# Side-chain choices for a nanobody against a deazaflavin-dependent oxidoreductase

The surface this nanobody covers is made of several helices, neighbouring loops and a little strand, with both charged and nonpolar side chains. It belongs to a nitroreductase family deazaflavin-dependent oxidoreductase from Naasia lichenicola.

Target sequence: MDATDDGQPDQLQFNAQVIEQFRAGGEVQGLHRERLVLLTTTGRRSGEQITAPMMFHLDGGVPVVIASNMGALAHPGWFLNLEADPEVTVELPDKAYRSRAVVLDGAEYDRVWADVTRDSPFFLEHQAQTPRRIPLVSLPAL

Starting nanobody: EVQLVESGGGVVQPGGSLRLSCVASRITLAGRIMAWYRQTPGNQRDWLATIDFLFYTSYADSVKGRFTVSRDNAKNTVYLQMNSLRPEDTALYYCRDRFEGYWGQGTLVTVSS

Folding the sequences together gives this model.
């Protein structure tokens, strides 16, 4: 999920609420804190820091985020941002770090995609809805 | 046009049960985090329950142990099973994606003797 100018006021408020609660260290209302990551990218147009909450997959202990954008034709904004500037901040429930995001390809993509879709089969439905290959982004610590 | 249609409301006695349904059109619910809310006149909508795309659930204290949220992605539907209903559960019930602002018409639940 990414923040955009065309988001509705309720959606922007909900994202801000999630971010605030997550950073405070307690419960995140209606969500499981341990399953969330906050990804902060540099806006490719604005140059501003943009934070988006999302779920993540672990590959050998390294977070991987999936740019499915619910199967939409366009990539999510956070993915476009990190393509332009791969230096990102990752906030997990118990730690935060800087990462140079790695867009997976080749055999590594195939391996992680197989794991991701085994755990979360709905990503196959998302992939079927769009001609773009859904990116997988690894977030190793610097 | 995205629509979320809630149904299954009605009049029930205290202690009774109802099952609410939320059917989406023109969007796929698979991959979304879906939530149930309720509203009484003059008040804001209160969050009740959330189910994520891996079927993990969370509940407000007021309904924990009495309400169960579930989903059937093949039917593009989310459910709220409500047991041990009380008069204070009387409200208009809504389902919604946790992050996107689509409100449906709601379904009315009235708990009265």
């Amino acid at each position: 999920m990414d923040a955009t100018d065309d988001g509705q006021p309720d959606q922007l408020q909900f994202n801000a609420q999630v971010i605030e609660q997550f950073r405070a260290g307690g419960e995140v209302q209606g969500l499981h804190r341990e399953r969330l990551v906050l990804l902060t990218t540099t806006g490719r147009r604005s140059g501003e820091q943009i934070t988006a909450p999302m779920m993540f997959h672990l590959d050998g202990g390294v977070p991987v985020v999936i740019a499915s954008n619910m199967g939409a034709l366009a990539h999510p904004g956070w993915f476009l941002n990190l393509e332009a500037d791969p230096e990102v901040t990752v906030e997990l429930p118990d730690k935060a770090y800087r990462s140079r995001a790695v867009v997976l390809d080749g055999a590594e993509y195939d391996r992680v995609w197989a794991d991701v879709t085994r755990d979360s089969p709905f990503f196959l439905e998302h992939q079927a809805q769009t001609p773009r290959r859904i990116p997988l982004v690894s977030l190793p610590a610097l | 046009e995205v629509q979320l249609v809630e149904s299954g409301g009605g009049v029930v006695q205290p202690g009774g049960s109802l099952r609410l349904s939320c059917v989406a059109s023109r969007i796929t619910l698979a991959g979304r985090i879906m939530a149930w809310y309720r509203q009484t006149p003059g008040n804001q909508r209160d969050w009740l329950a959330t189910i994520d795309f891996l079927f993990y659930t969370s509940y407000a204290d007021s309904v924990k142990g009495r309400f169960t949220v579930s989903r059937d992605n093949a039917k593009n539907t989310v459910y709220l099973q409500m047991n041990s209903l009380r008069p204070e559960d009387t409200a208009l019930y809504y389902c919604r994606d946790r992050f996107e602002g689509y409100w449906g018409q709601g379904t009315l639940v009235t708990v009265s003797s």

All structures and outcomes here are computed, and none has been checked by experiment. Numbering is sequential along each chain, without an antibody scheme. Each design is compared with the template, meaning the best nanobody so far. The first template is the starting sequence, which has no reliable placement on the target.

## Design 1: arginine 98 to leucine

Judged against the template, arginine 98 to leucine in CDR3 confers improved predicted binding. Leu98 lies against the target's Phe14, and its backbone hydrogen-bonds to the target's Gln11. There are no dependable earlier contacts to compare, but a nonpolar side chain plausibly suits this aromatic neighbour better than a charged one. This becomes the template.

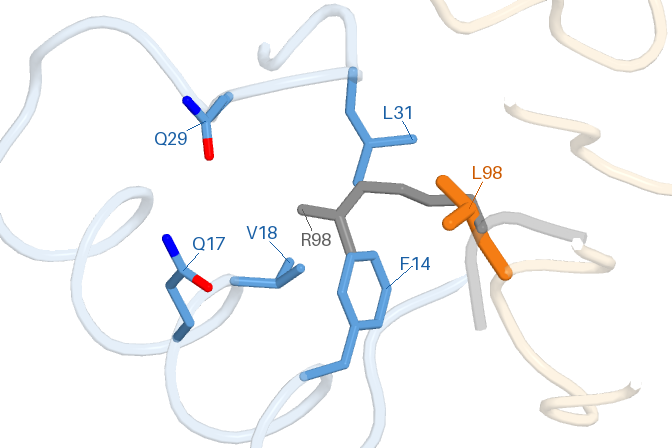
Arginine 98 to leucine near the target's Phe14, Val18 and Leu31, with the old side chain gray, the new one orange and target residues blue. Throughout, dashed lines are the polar contacts of just the one model drawn; only those that persist from model to model count as bonds in the text.

## Design 2: glycine 31 to glutamine

With glycine 31 to glutamine in CDR1, affinity is estimated to be far lower than the template's. Gly31 only grazes the target's Met70, Phe122 and His126, and the variant has no trustworthy placement. There may be little room for a side chain here, so glycine stays.

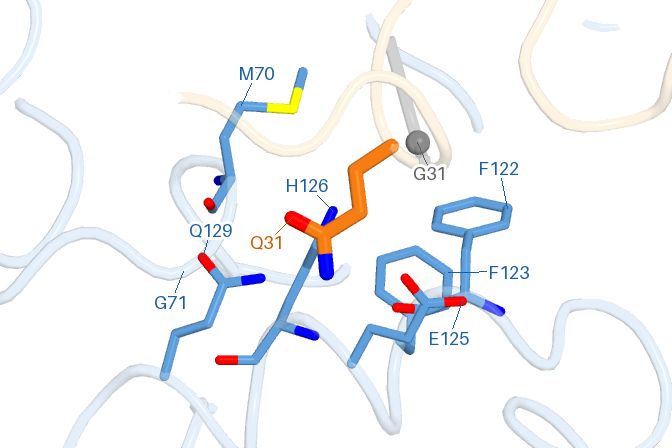
Glycine 31 to glutamine, overlaid on the earlier pose, near the target's Met70, Phe122 and His126.

## Design 3: alanine 30 to glutamate

With alanine 30 to glutamate, also in CDR1, the modelled interaction loses a great deal of strength. Ala30 makes a backbone hydrogen bond to the target's His126, whereas the variant cannot be placed reliably. Glutamate may be too large, and its charge could repel the target's nearby Glu125. The template stands.

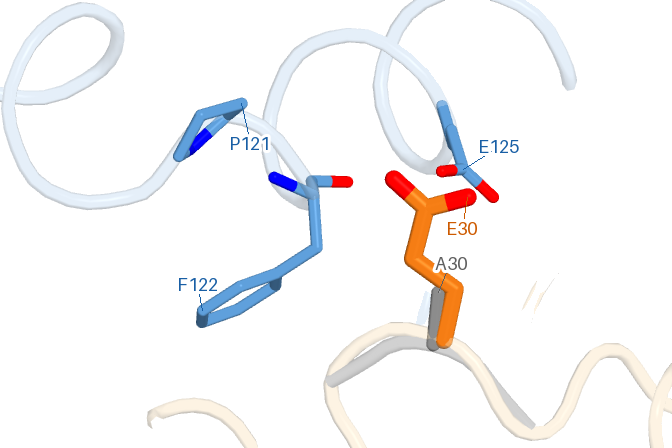
Alanine 30 to glutamate, overlaid on the earlier pose, near the target's Pro121, Phe122 and Glu125.

## Design 4: glycine 31 to isoleucine

Computed for glycine 31 to isoleucine: weaker binding. Glycine's light contacts again give way to an uncertain placement. A nonpolar side chain also falls short, which suggests that size or backbone shape matters more than polarity. The substitution is dropped.

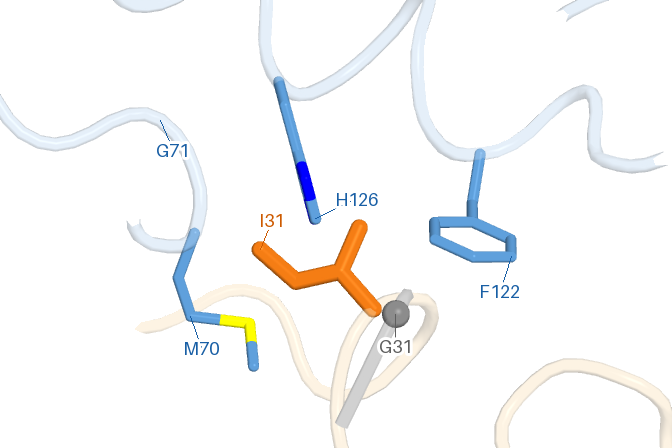
Glycine 31 to isoleucine, overlaid on the earlier pose, near the target's Met70, Phe122 and His126.

## Design 5: glycine 31 to tyrosine

Against the template, glycine 31 to tyrosine confers greatly diminished predicted binding. An aromatic ring could in principle stack on the target's Phe122 or His126, but no dependable complex emerges. Glycine stays, probably because it lets CDR1 approach closely or bend in a way other residues resist.

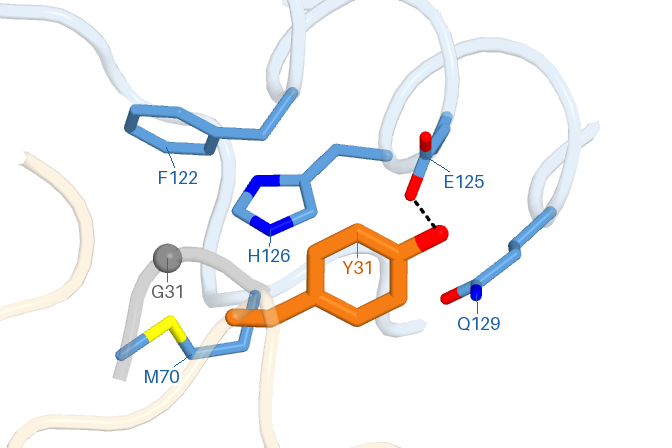
Glycine 31 to tyrosine near the target's Met70, Phe122 and His126.

## Design 6: alanine 30 to serine

The alanine 30 to serine variant's affinity is estimated to be higher than the template's. Where alanine bonds through its backbone to the target's His126, serine hydrogen-bonds to the target's Glu125. The nanobody's Arg96 also comes to rest on the target's Phe14. A small hydroxyl suits a carboxylate neighbour, though either new contact could contribute. Ser30 is carried forward.

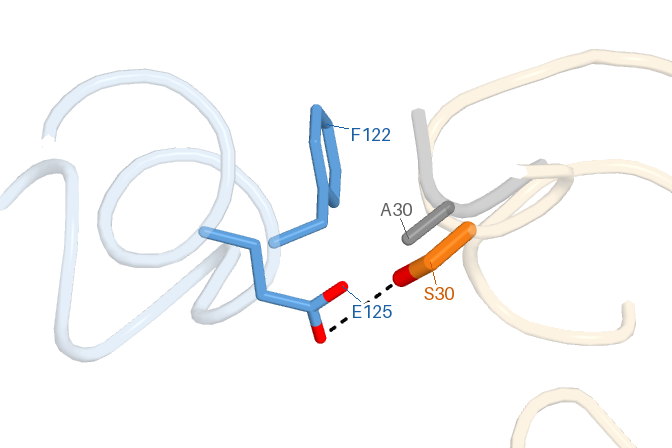
Alanine 30 to serine beside the target's Phe122 and Glu125.

## Design 7: phenylalanine 53 to aspartate

With phenylalanine 53 to aspartate in CDR2, the predicted interaction gains a great deal of strength. Phe53 sits against the target's Met55 and Phe122. Asp53 keeps the Phe122 contact and forms a salt bridge with the target's Arg35, and this charge pairing is the likeliest source of the gain.

Other contacts adjust too. The nanobody's Ile33 moves from the target's Leu31 to Met55, while the nanobody's Leu54 and Phe99 pick up the target's Arg35 and Pro53, respectively. This is the new template.

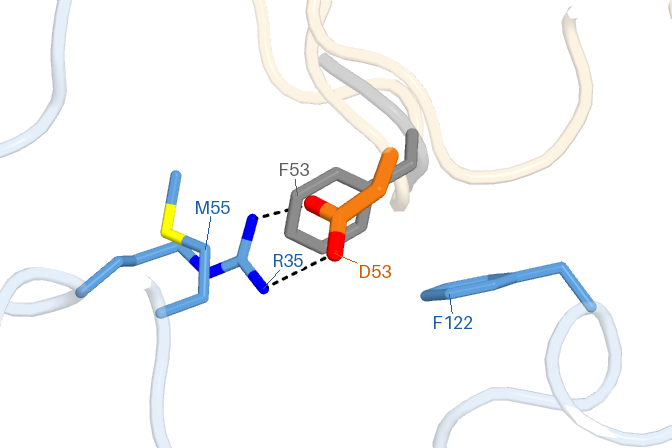
Phenylalanine 53 to aspartate among the target's Arg35, Met55 and Phe122.

## Design 8: serine 30 to threonine

Computed for serine 30 to threonine: much weaker binding. In this template, Ser30 hydrogen-bonds to the target's Glu125 and, through its backbone, to His126. Thr30 makes neither bond and leans on the target's Phe122 instead.

The nanobody's Thr28 switches from the target's Gln129 to Glu125, and CDR2 loses contacts with the target's Gly30 and Arg35. New contacts with the target's Gln29 and Leu31 apparently do not compensate. One extra methyl seems enough to disturb the fit, so serine stays.

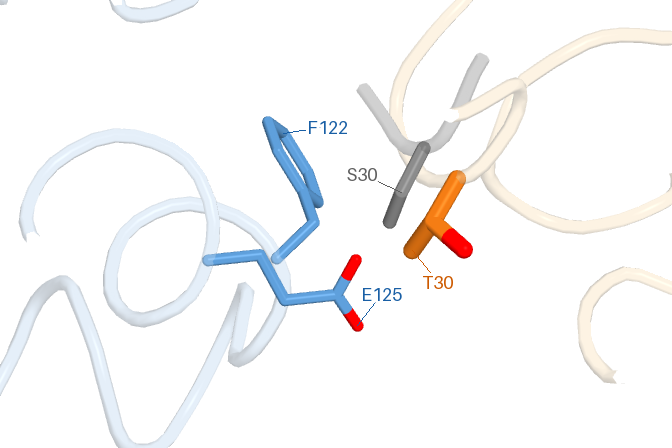
Serine 30 to threonine beside the target's Phe122 and Glu125.

## Design 9: isoleucine 33 to leucine

Relative to the template, isoleucine 33 to leucine in CDR1 confers essentially no change in predicted binding. Both isomers rest on the target's Met55, and the nanobody's Phe99 trades the target's Pro53 for Met55. This nonpolar contact appears to tolerate either shape. The template keeps isoleucine.

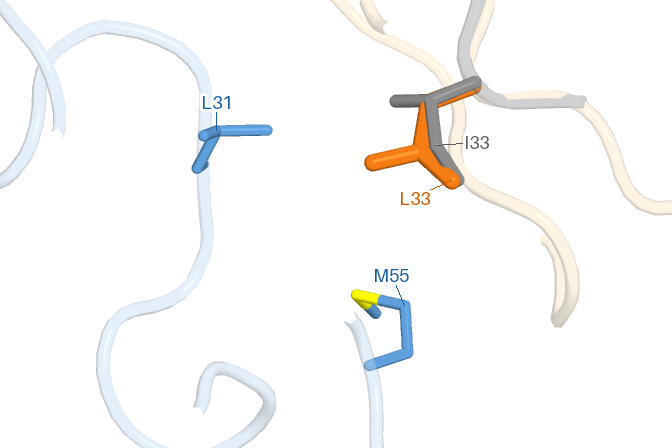
Isoleucine 33 to leucine near the target's Leu31 and Met55.

## Design 10: arginine 32 to lysine

With arginine 32 to lysine in CDR1, affinity is estimated to be far below the template's. Both residues are positive and lie against the target's Met70, so the local contact does not explain the drop. Farther away, the nanobody's Thr57 loses its backbone bond to the target's His32, and the nanobody's Arg96 leaves the target's Phe14. Arg32 is retained.

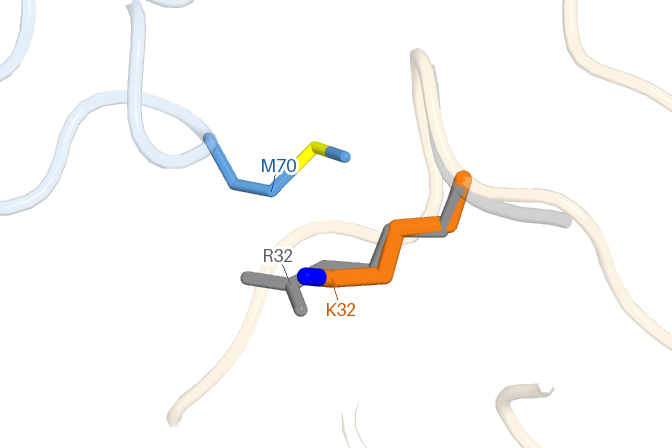
Arginine 32 to lysine against the target's Met70.

## Design 11: arginine 96 to glycine

The modelled interaction of the CDR3 variant arginine 96 to glycine loses much of the template's strength. Arg96 hydrogen-bonds to the target's Gln11 and lies on Phe14, while glycine makes no lasting contact. The nanobody's Leu98 and Thr28 also lose their bonds to the target's Gln11 and Gln129, respectively. Arginine stays, its long stem and polar tip apparently helping to anchor CDR3.

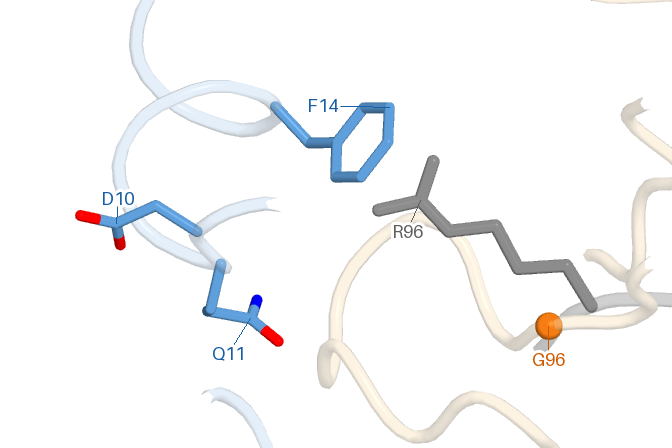
Arginine 96 to glycine near the target's Asp10, Gln11 and Phe14.

## Design 12: serine 58 to alanine

Computed for serine 58 to alanine in CDR2: essentially unaltered binding. Serine just brushes the target's Gly30 and His32, and alanine settles against that glycine, so the hydroxyl seems to add little. The nanobody's Arg96 leaves the target's Phe14 at no evident net cost. The template is unchanged.

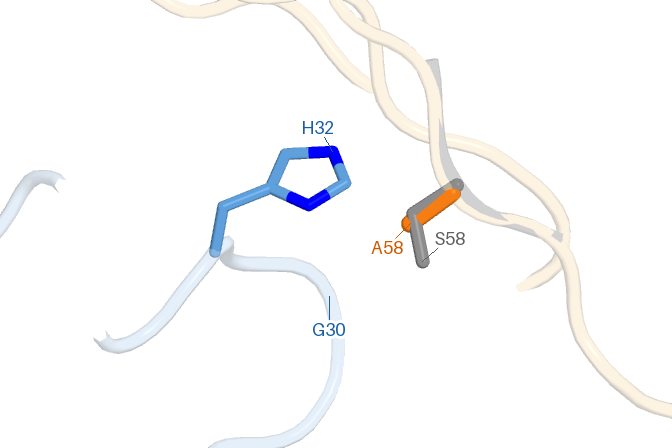
Serine 58 to alanine near the target's Gly30 and His32.

## Design 13: serine 30 to lysine

Judged against the template, serine 30 to lysine confers sharply diminished predicted binding. Lysine might have paired with the target's Glu125, but it loses both of serine's hydrogen bonds and only skims the target's Phe122. The nanobody shifts, gaining contacts with the target's Phe14, Gln29 and Leu31 while CDR2 gives up contacts with the target's Gly30, Arg35 and Phe122. Since either charge fares badly here, bulk is the likelier problem. Serine stays.

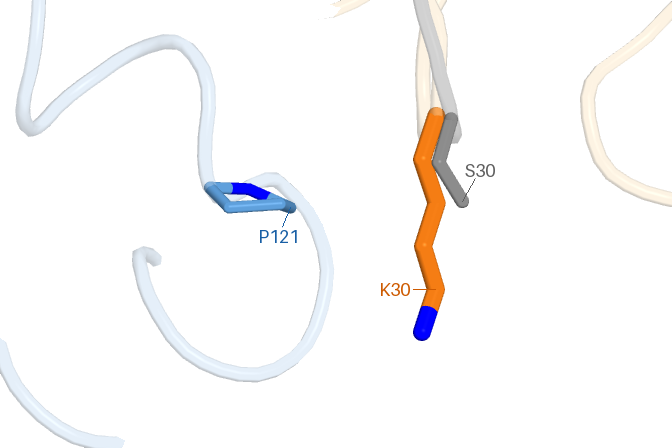
Serine 30 to lysine near the target's Pro121, with the old nanobody overlaid on the new pose.

## Design 14: serine 30 to alanine

The serine 30 to alanine variant's affinity is estimated to be close to the template's. Alanine gives up the bond to the target's Glu125 but keeps the backbone bond to His126, and the nanobody's Phe99 leaves the target's Pro53. Serine's advantage in design 6 thus seems to depend on context: with Asp53 present, being small may be enough. The template keeps serine.

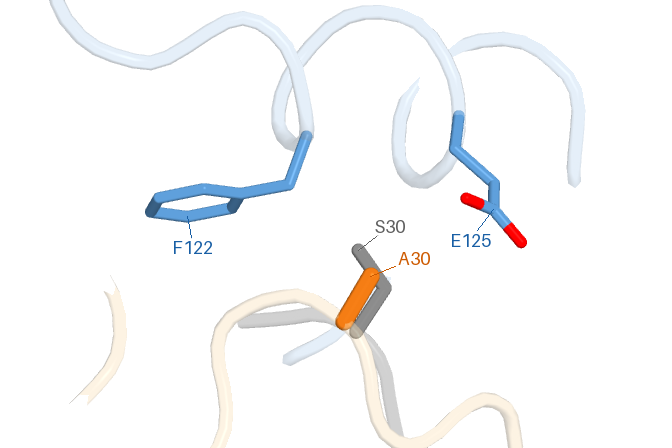
Serine 30 to alanine beside the target's Phe122 and Glu125.

## Design 15: threonine 28 to isoleucine, isoleucine 33 to valine and leucine 98 to phenylalanine

With threonine 28 to isoleucine, isoleucine 33 to valine and leucine 98 to phenylalanine together, the predicted interaction gains strength over the template. In CDR1, Ile28 replaces a hydrogen bond to the target's Gln129 with packing against Glu125 and Gln129. The shorter Val33 eases off the target's Met55, touching it and Leu31 only lightly.

In CDR3, Phe98 keeps leucine's backbone bond to the target's Gln11 and its contact with Leu31, but trades the target's Phe14 for Val18 and Gly30. The nanobody's framework Tyr37 now meets Phe14. Broader nonpolar coverage may explain the gain, but no single substitution can be credited. All three are carried forward.

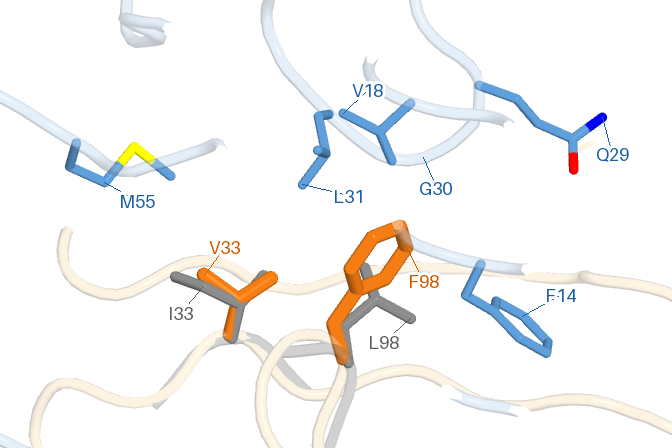
Leucine 98 to phenylalanine and isoleucine 33 to valine near the target's Phe14, Val18, Leu31 and Met55.

## Design 16: phenylalanine 98 to glycine

Computed for phenylalanine 98 to glycine: far weaker binding. The ring that covers the target's Val18, Gly30 and Leu31 is gone, and the nanobody has no reliable placement. Lost packing and a floppier CDR3 could both contribute, so Phe98 stays.

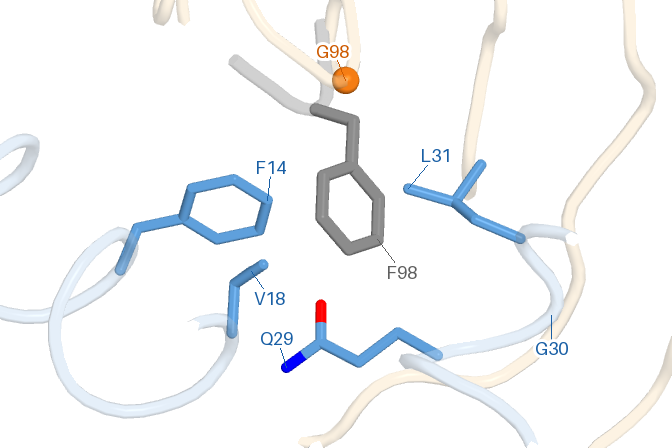
Phenylalanine 98 to glycine near the target's Val18, Gly30 and Leu31.

## What this target wants from a binder

Design 15 is the best overall, with a confidently modelled interface and far better predicted binding than the start. It carries Ile28, Ser30, Val33, Asp53 and Phe98.

Final nanobody: EVQLVESGGGVVQPGGSLRLSCVASRIILSGRVMAWYRQTPGNQRDWLATIDDLFYTSYADSVKGRFTVSRDNAKNTVYLQMNSLRPEDTALYYCRDFFEGYWGQGTLVTVSS

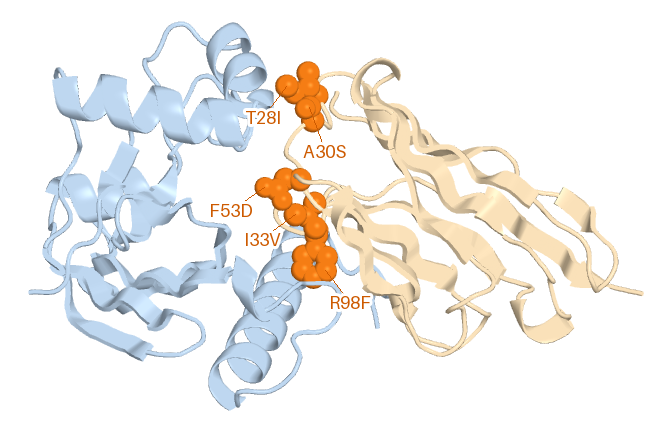
The final complex, with the target pale blue, the nanobody pale orange and side chains that differ from the start as orange spheres.

In CDR3, the predictions favor a sizeable nonpolar residue at 98, facing the target's Val18 and Leu31, and arginine at 96. The target's Gln11 is a hub, hydrogen-bonding to the nanobody's Arg96 and to its backbone at 98, 99 and 101. Glycine at 96 or 98 is strongly disfavored.

In CDR2, they favor aspartate over phenylalanine at 53, where it joins the nanobody's Asp52 in salt bridges to the target's Arg35. The nanobody's Leu54 and Tyr56 also lie along that arginine, though neither is varied here.

In CDR1, beside the target's Met70, Phe122, Glu125 and His126, they favor serine or alanine at 30, glycine at 31 and arginine at 32. Nanobody positions 33 and 58 tolerate conservative changes, while isoleucine at 28 has support only in combination. The predictions argue against added bulk at 30 or 31, whatever its chemistry, and against treating lysine as a stand-in for Arg32.